A binder for this site on an Lrp family transcriptional regulator from Sphingomonas has to match a chemically mixed surface. Helix, strand and loop all contribute, placing nonpolar side chains, which are favorable to bury, beside charged ones, which are costly to take out of water without a partner. Every structure and every effect on binding described here comes from computation, not from measurement.

The target sequence is: MAQERDKSARALDGFDRAILRLVQADNKMPQRRIGEAVNLSAAAVQRRIAAMEAAGVIARNVAIVDPDAVPLTITSIVEVQLINEHAPTVELARRMFLDTPEVQQCYYVTGGVSFMLVIVTSDMRAYSALTRKLFAEKAFIASYRSLIALDRVKADTSIIIP

The starting design, a helical minibinder of 82 residues, is: SNKEREERKERLLRELFDLAEEYKELFLKVPKEKKEARAKARRLYLEMPAYFARLQETGDEEAYREAKRKIEEAKRVVREAL

Computed backbone of the complex, before any changes:
Amino acid sequence: MAQERDKSARALDGFDRAILRLVQADNKMPQRRIGEAVNLSAAAVQRRIAAMEAAGVIARNVAIVDPDAVPLTITSIVEVQLINEHAPTVELARRMFLDTPEVQQCYYVTGGVSFMLVIVTSDMRAYSALTRKLFAEKAFIASYRSLIALDRVKADTSIIIP
Amino acid sequence: SNKEREERKERLLRELFDLAEEYKELFLKVPKEKKEARAKARRLYLEMPAYFARLQETGDEEAYREAKRKIEEAKRVVREAL
């Protein structure tokens, strides 16, 4: 995240969590309607949302584009194995994936591989160019395995707010 | 040599990518109203990275020939839907 705020300035209370559940489902819900749902004034909702944004609890406000609206989009799930797990090697890979727009998600994982990626490219040519750039041309990548998604059954970034 | 082997593999992959581009152009001509044909054409396109994977891993000319045959067959299937 570009802004590193202190997320622990105060603990989230029940009102904060109720607001988060609503805004995570619909970020354009009017604050008056949020207030009606959680029993707060619109002004109180506004202040709580602003505080949560300033603290980084609400990390970003973005639109989610359906990849199928761009015909021939290729979504792949990629297992990556590094040549070793030494800190400099991991940091090189982490930085590269973080800086690559087509890498939609990147997880440093357990279980016998180094990273799991979700990569989305606009077409086959873009997919082939990217895999060459990220993997074939990089000495610190030992191997990779791509699983091409035939269907995006569910791809959701929401979390459960307890 | 490793350099010579990598150059040949890159050339073969470029040939396959050009065929996939030709396929893409045919797919885009399938009328959107032909939903079943269009879905089949899209699935054939999504399978093409698997055709390339063996060549990328091995440099094996047989993998190249197999991939080429599959792409050319996909093109024929789509042309029949046009």

Substitutions are always in the binder. Each variant is made from the incumbent, the best design so far, and compared with it. The first incumbent has no reliably predicted position on the target.

Glu21→Ser + Leu28→Lys + Tyr45→Phe scores below the starting design. The first helix loses an acid and trades a nonpolar side chain for a base, while the second loses a hydroxyl. Neither design can be placed with confidence, so no contact explains the decline.

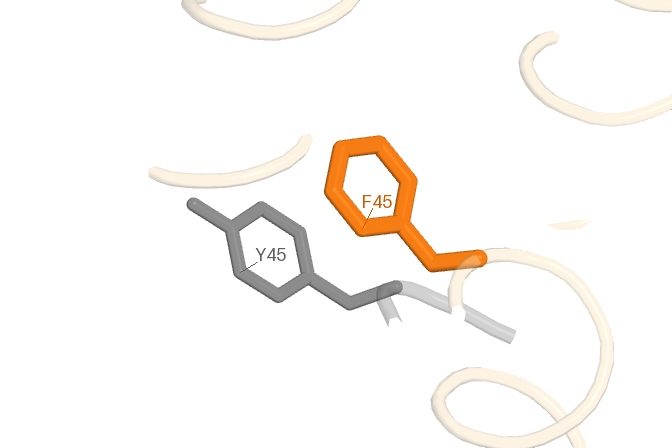
Tyr45→Phe is shown with the old binder laid onto the new pose, the old side chain gray and the new one orange; target residues, blue in these close-ups, are here too distant to be drawn. In every panel, a dashed line is a polar contact in that particular model; some don't hold up in repeat predictions, and the text doesn't count them.

Gln56→Phe scores about level with the incumbent and is not kept. The new ring, on the second helix, rests against target Arg132, but this contact brings no clear advantage.

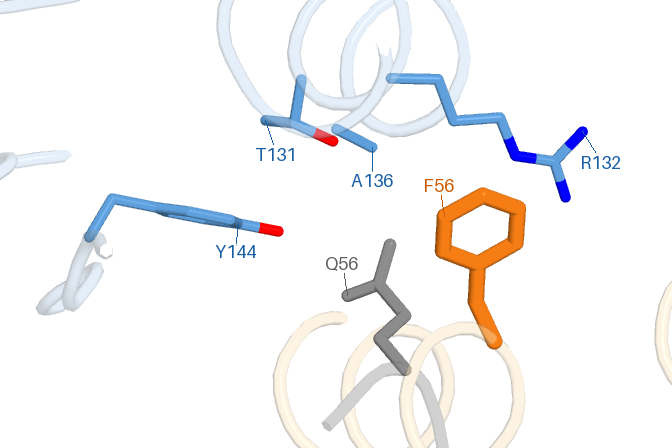
Gln56→Phe is shown with target Thr131, Arg132, Ala136 and Tyr144.

With Arg42→Asn + Met48→Tyr + Gln56→Tyr, the design scores below the incumbent. The second helix sheds a charge and gains two aromatic rings, but its placement stays uncertain, as does the cause of the loss.

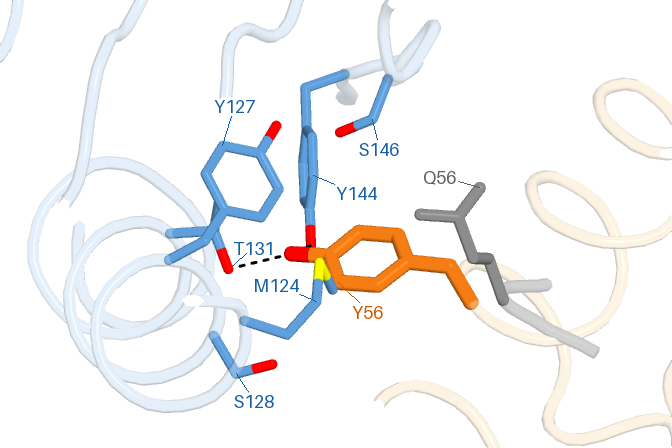
Gln56→Tyr appears near target Tyr127, Ser128, Thr131 and Tyr144, with the old binder laid onto the new pose.

Glu21→Tyr also scores below the incumbent. A ring evidently serves less well than the acid at this first-helix position, though there is no dependable geometry to say why.

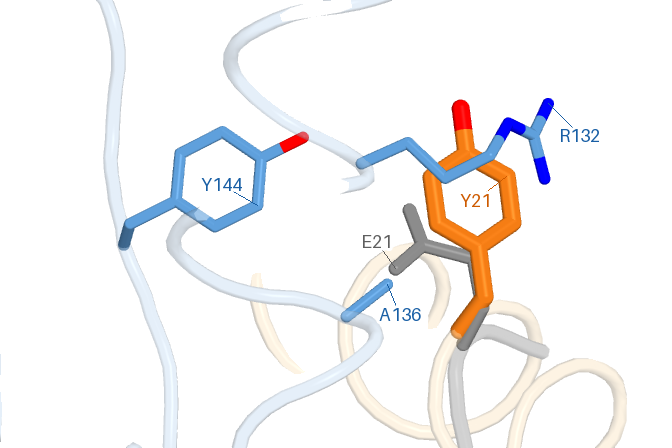
Glu21→Tyr appears near target Arg132, Ala136 and Tyr144, with the old binder laid onto the new pose.

The variant Phe17→Ile + Tyr45→Gly + Gln56→Phe scores below the incumbent and likewise finds no settled position. Glycine removes a large side chain and may loosen the second helix, but its effect cannot be separated from the others.

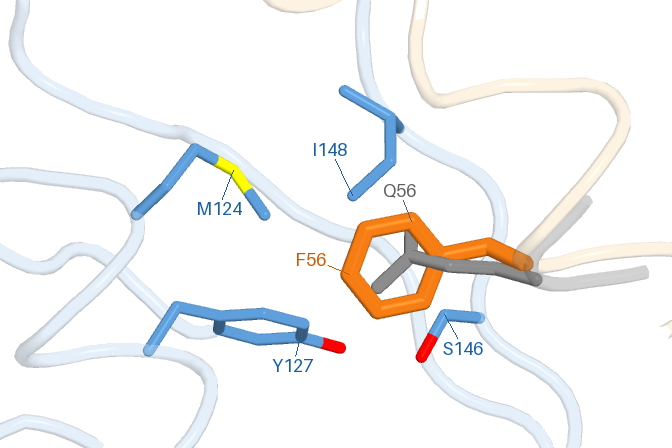
Gln56→Phe appears near target Met124, Tyr127, Ser146 and Ile148, with the old binder laid onto the new pose.

Phe17→Leu scores far above the starting design and becomes the incumbent. The complex is now confidently modelled, with Leu17 of the first helix lying against Met124 and Ser128 of a target helix. Leucine remains nonpolar while being smaller and more pliable than phenylalanine, which probably lets the helices fit together.

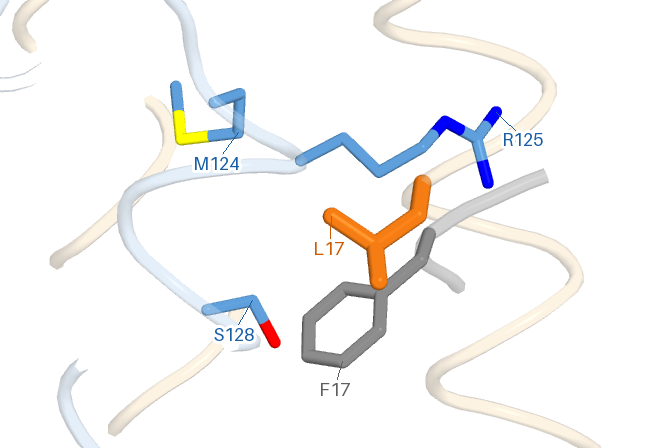
Phe17→Leu is shown with target Met124, Arg125 and Ser128.

Made from this design, Lys24→His + Tyr45→Val + Phe52→Val scores far below it. In the incumbent, Lys24 lies along target Leu72 and forms a salt bridge with Asp123. Binder Tyr45 contacts target Leu72, Ile74 and Met124 and hydrogen-bonds to the Met124 backbone, while binder Phe52 also leans on that methionine. The shorter replacements presumably cannot reach these partners, and the variant has no reliable placement.

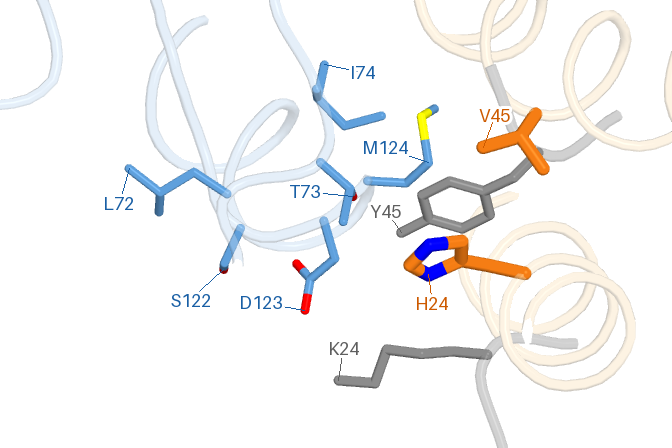
Tyr45→Val and Lys24→His are shown with target Leu72, Ile74, Asp123 and Met124.

Glu10→Ala + Leu17→Val + Lys24→Met scores far below the incumbent, and its position becomes uncertain. Glu10 has no steady partner to lose, so suspicion falls on the other two substitutions. Valine has less reach than leucine toward target Met124, and methionine cannot replace lysine's charge opposite target Asp123.

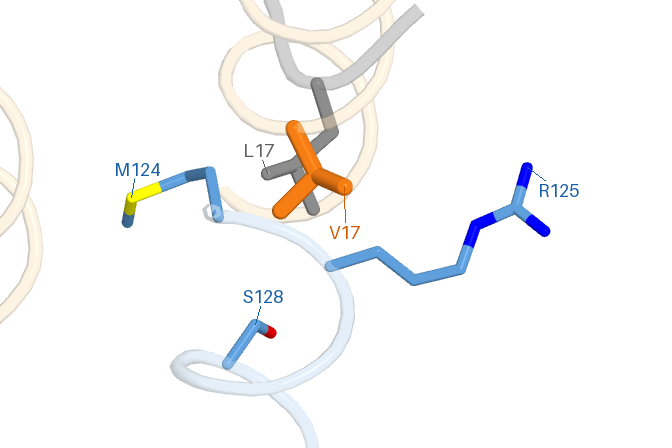
Leu17→Val is shown with target Met124, Arg125 and Ser128.

The single substitution Leu17→Tyr scores far below the incumbent. Tyrosine still meets target Met124 and Ser128, while binder Leu28 moves from target Pro71 to Leu72. These contacts hardly explain so large a loss, but taken with the original phenylalanine, the result suggests that an aromatic ring is too bulky here.

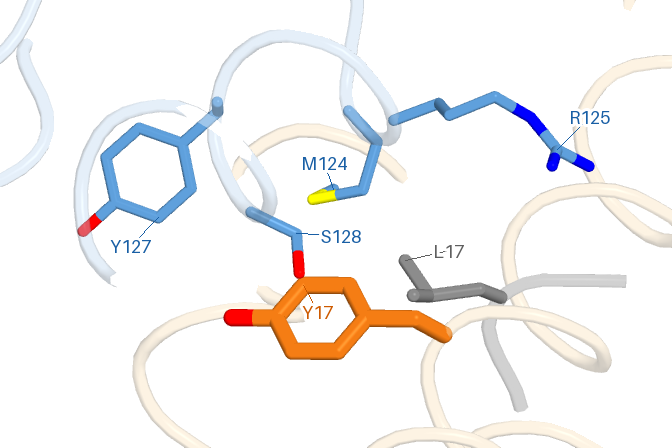
Leu17→Tyr is shown with target Met124, Arg125, Tyr127 and Ser128.

Glu10→Gln + Leu28→Ser + Arg42→Pro gives a variant that scores far below the incumbent and cannot be placed reliably. Serine gives up the nonpolar surface that Leu28 sets against target Pro71. Arg42 only grazes target Asp68, Leu72 and Thr73, but a proline there could distort the second helix. Either change might account for the loss.

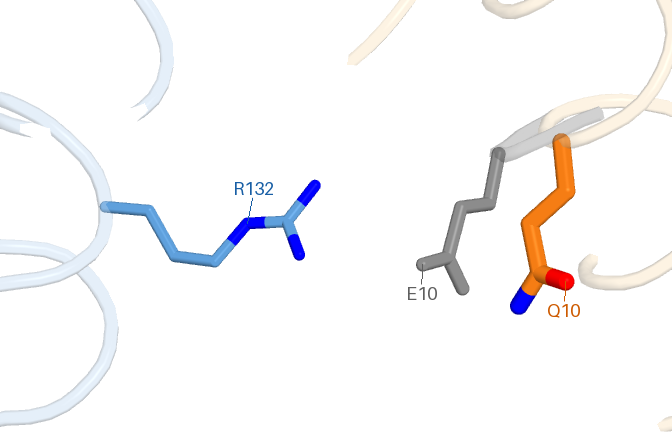
Glu10→Gln appears near target Arg132, with the variant laid onto the earlier design's pose.

Arg38→Tyr + Tyr45→Phe + Met48→Ala scores above the incumbent, and all three substitutions are carried forward. Tyr38 brushes target Pro71, where arginine had no steady contact, and Ala48, like the methionine before it, only skims target Met124. Phe45 stays against Met124 but loses the backbone hydrogen bond and the contacts with Leu72 and Ile74. Elsewhere, binder Arg42 gains a hydrogen bond to the target's Pro71 backbone, Pro49 meets target Ile74, and Phe52 meets target Ser128, while Leu46 leaves target Ile148. The gain may reflect a resettling of the second helix, with no single substitution shown to be responsible.

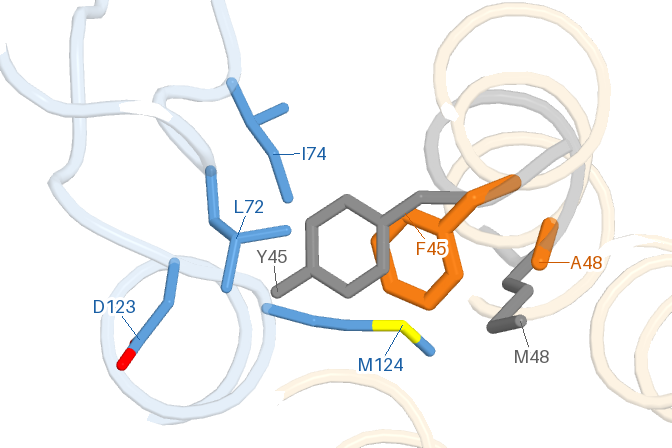
Tyr45→Phe and Met48→Ala are shown with target Leu72, Ile74, Asp123 and Met124.

The charge reversal Arg14→Glu scores about the same as the new incumbent, which stays. A first-helix position that had no steady partner now forms a salt bridge with target Arg125, but binder Arg42 loses its hydrogen bond to Pro71. The two changes may offset each other, and an exposed ion pair often yields little because water already solvates both charges.

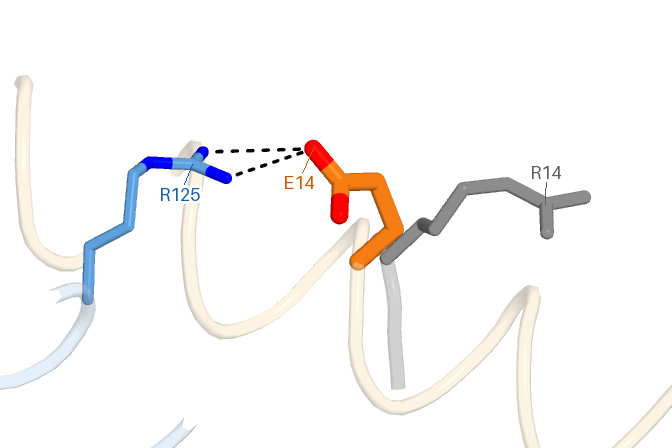
Arg14→Glu is shown with target Arg125.

Combined as Arg14→Glu + Phe45→Tyr + Ala48→Met, the substitutions score below the incumbent. Glu14 pairs with target Arg125, Tyr45 regains its wider contacts and hydrogen bond, and Met48 presses on target Met124. The binder also shifts. Its Arg42 bonds to the backbone of target Leu150 instead of Pro71, Pro49 moves from target Ile74 to Tyr127, Leu46 meets target Ile148, and Ala20 leaves target Met124. Since Glu14 alone is neutral, one inference is that tyrosine and methionine together crowd the space around Met124.

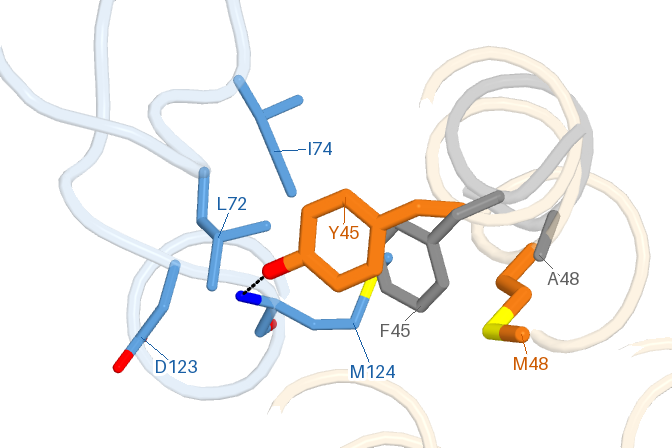
Phe45→Tyr and Ala48→Met are shown with target Leu72, Ile74, Asp123 and Met124.

Arg14→Glu + Phe45→Tyr + Leu46→Met + Pro49→Ala scores far above the incumbent and replaces it. Glu14 again pairs with target Arg125, and Tyr45 spans target Leu72, Ile74 and Met124 with its backbone hydrogen bond restored, this time with alanine retained at binder position 48. Met46 keeps leucine's contact with target Leu150 and also reaches Leu72. Ala49 only grazes target Ile74, Met124 and Ile148, against which proline sat firmly.

Beyond these sites, binder Ala53 meets target Ile148 and Gln56 hydrogen-bonds to target Ser128. Binder Glu21 settles against target Arg125 and escapes the like charge of Asp123, although Arg42 loses its bond to target Pro71. Alanine restores the backbone amide hydrogen that proline lacks, so a more regular second helix is a plausible contributor, but the credit belongs to the four substitutions as a set.

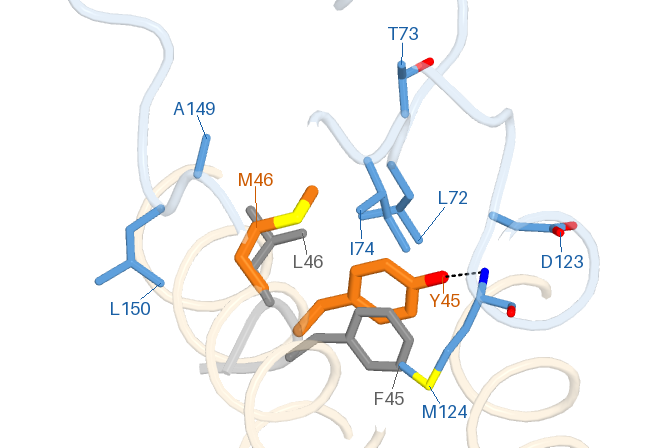
Leu46→Met and Phe45→Tyr are shown with target Leu72, Ile74, Met124 and Leu150.

Against this incumbent, Glu10→Gln + Ala20→Leu + Glu21→Gln scores far below, and the model no longer places the binder confidently. In the incumbent, Glu10 and Glu21 form salt bridges with target Arg132 and Arg125, respectively, which neutral amides cannot reproduce. Ala20 sits directly against target Met124, where leucine may not fit. Lost charge and added bulk could both contribute.

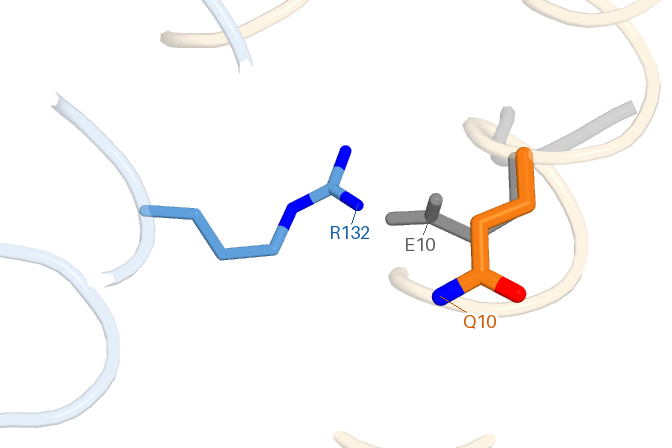
Glu10→Gln appears near target Arg132, with the variant laid onto the earlier design's pose.

Glu47→Ile scores on a par with the incumbent and is not retained. Both side chains make only glancing contact with target Leu150, so the added nonpolar surface probably goes largely unburied.

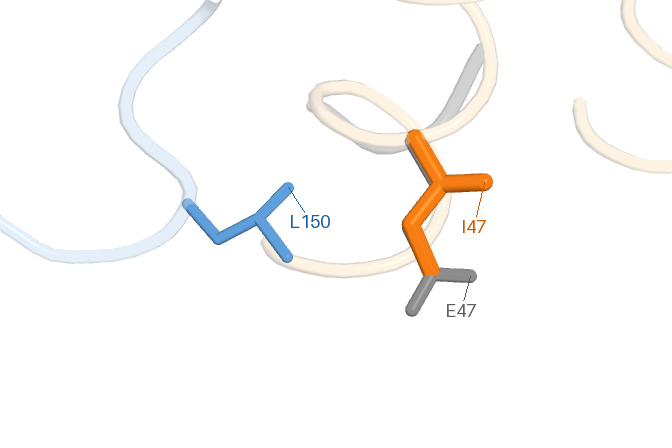
Glu47→Ile is shown with target Leu150.

With Arg42→Glu, the design scores far below the incumbent. The arginine's salt bridge with target Asp68 disappears, and glutamate merely brushes Thr73. Binder Tyr23 and Lys24 also lose their packing against target Leu72, as does Glu21 against target Arg125. An acid near Asp68 is probably repelled, and the disturbance appears to spread to the first helix.

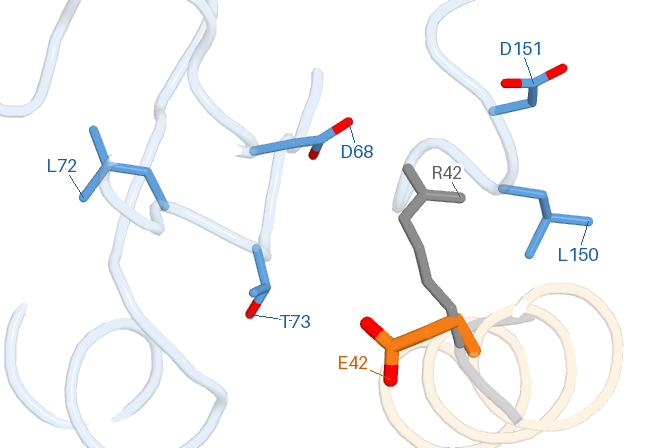
Arg42→Glu is shown with target Asp68, Leu72, Thr73, Leu150 and Asp151.

The best design overall carries Arg14→Glu + Phe17→Leu + Arg38→Tyr + Leu46→Met + Met48→Ala + Pro49→Ala, with position 45 returned to its original tyrosine. It scores far above the start and has a confidently predicted interface.

Its sequence is: SNKEREERKERLLEELLDLAEEYKELFLKVPKEKKEAYAKARRLYMEAAAYFARLQETGDEEAYREAKRKIEEAKRVVREAL

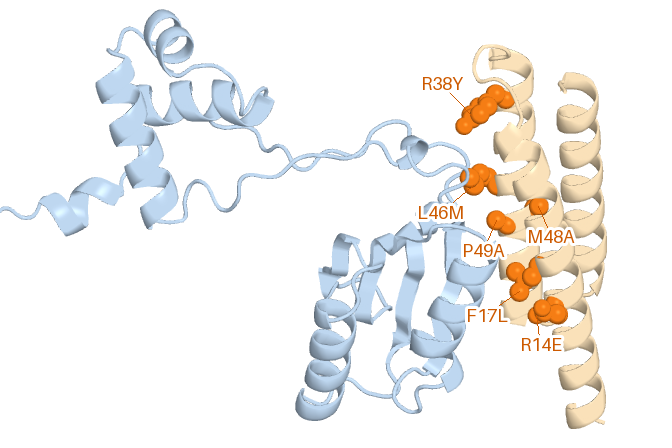
The whole final complex is shown with the target pale blue, the binder pale orange and the side chains that differ from the start as orange spheres.

The predictions favor a binder that surrounds target Met124 with closely fitted side chains: leucine at position 17, alanine at 20, and aromatic rings at 45 and 52, with Tyr45 also bonding to the target backbone. Of these, only the preference for Leu17 is isolated by single substitutions. Nonpolar contact continues on either side, with binder Tyr23, Phe27 and Leu28 covering the target's Pro71–Leu72 loop, Met46 bridging target Leu72 and Leu150, and Ala50 and Ala53 lying against target Ile148.

Around this core, the predictions favor complementary polar groups. Binder Lys24 and Arg42 face target Asp123 and Asp68, acids at 14, 18 and 21 gather around target Arg125, and Glu10 meets target Arg132. Binder Gln56 hydrogen-bonds to target Ser128, Thr131 and Tyr144, and Glu57 to target Ser146. The clearest things to avoid are an aromatic ring at binder position 17 and an acid at 42. Combined substitutions argue more tentatively against proline in the second helix, added bulk at 20 or 48, and shortening the core side chains or neutralizing the paired charges.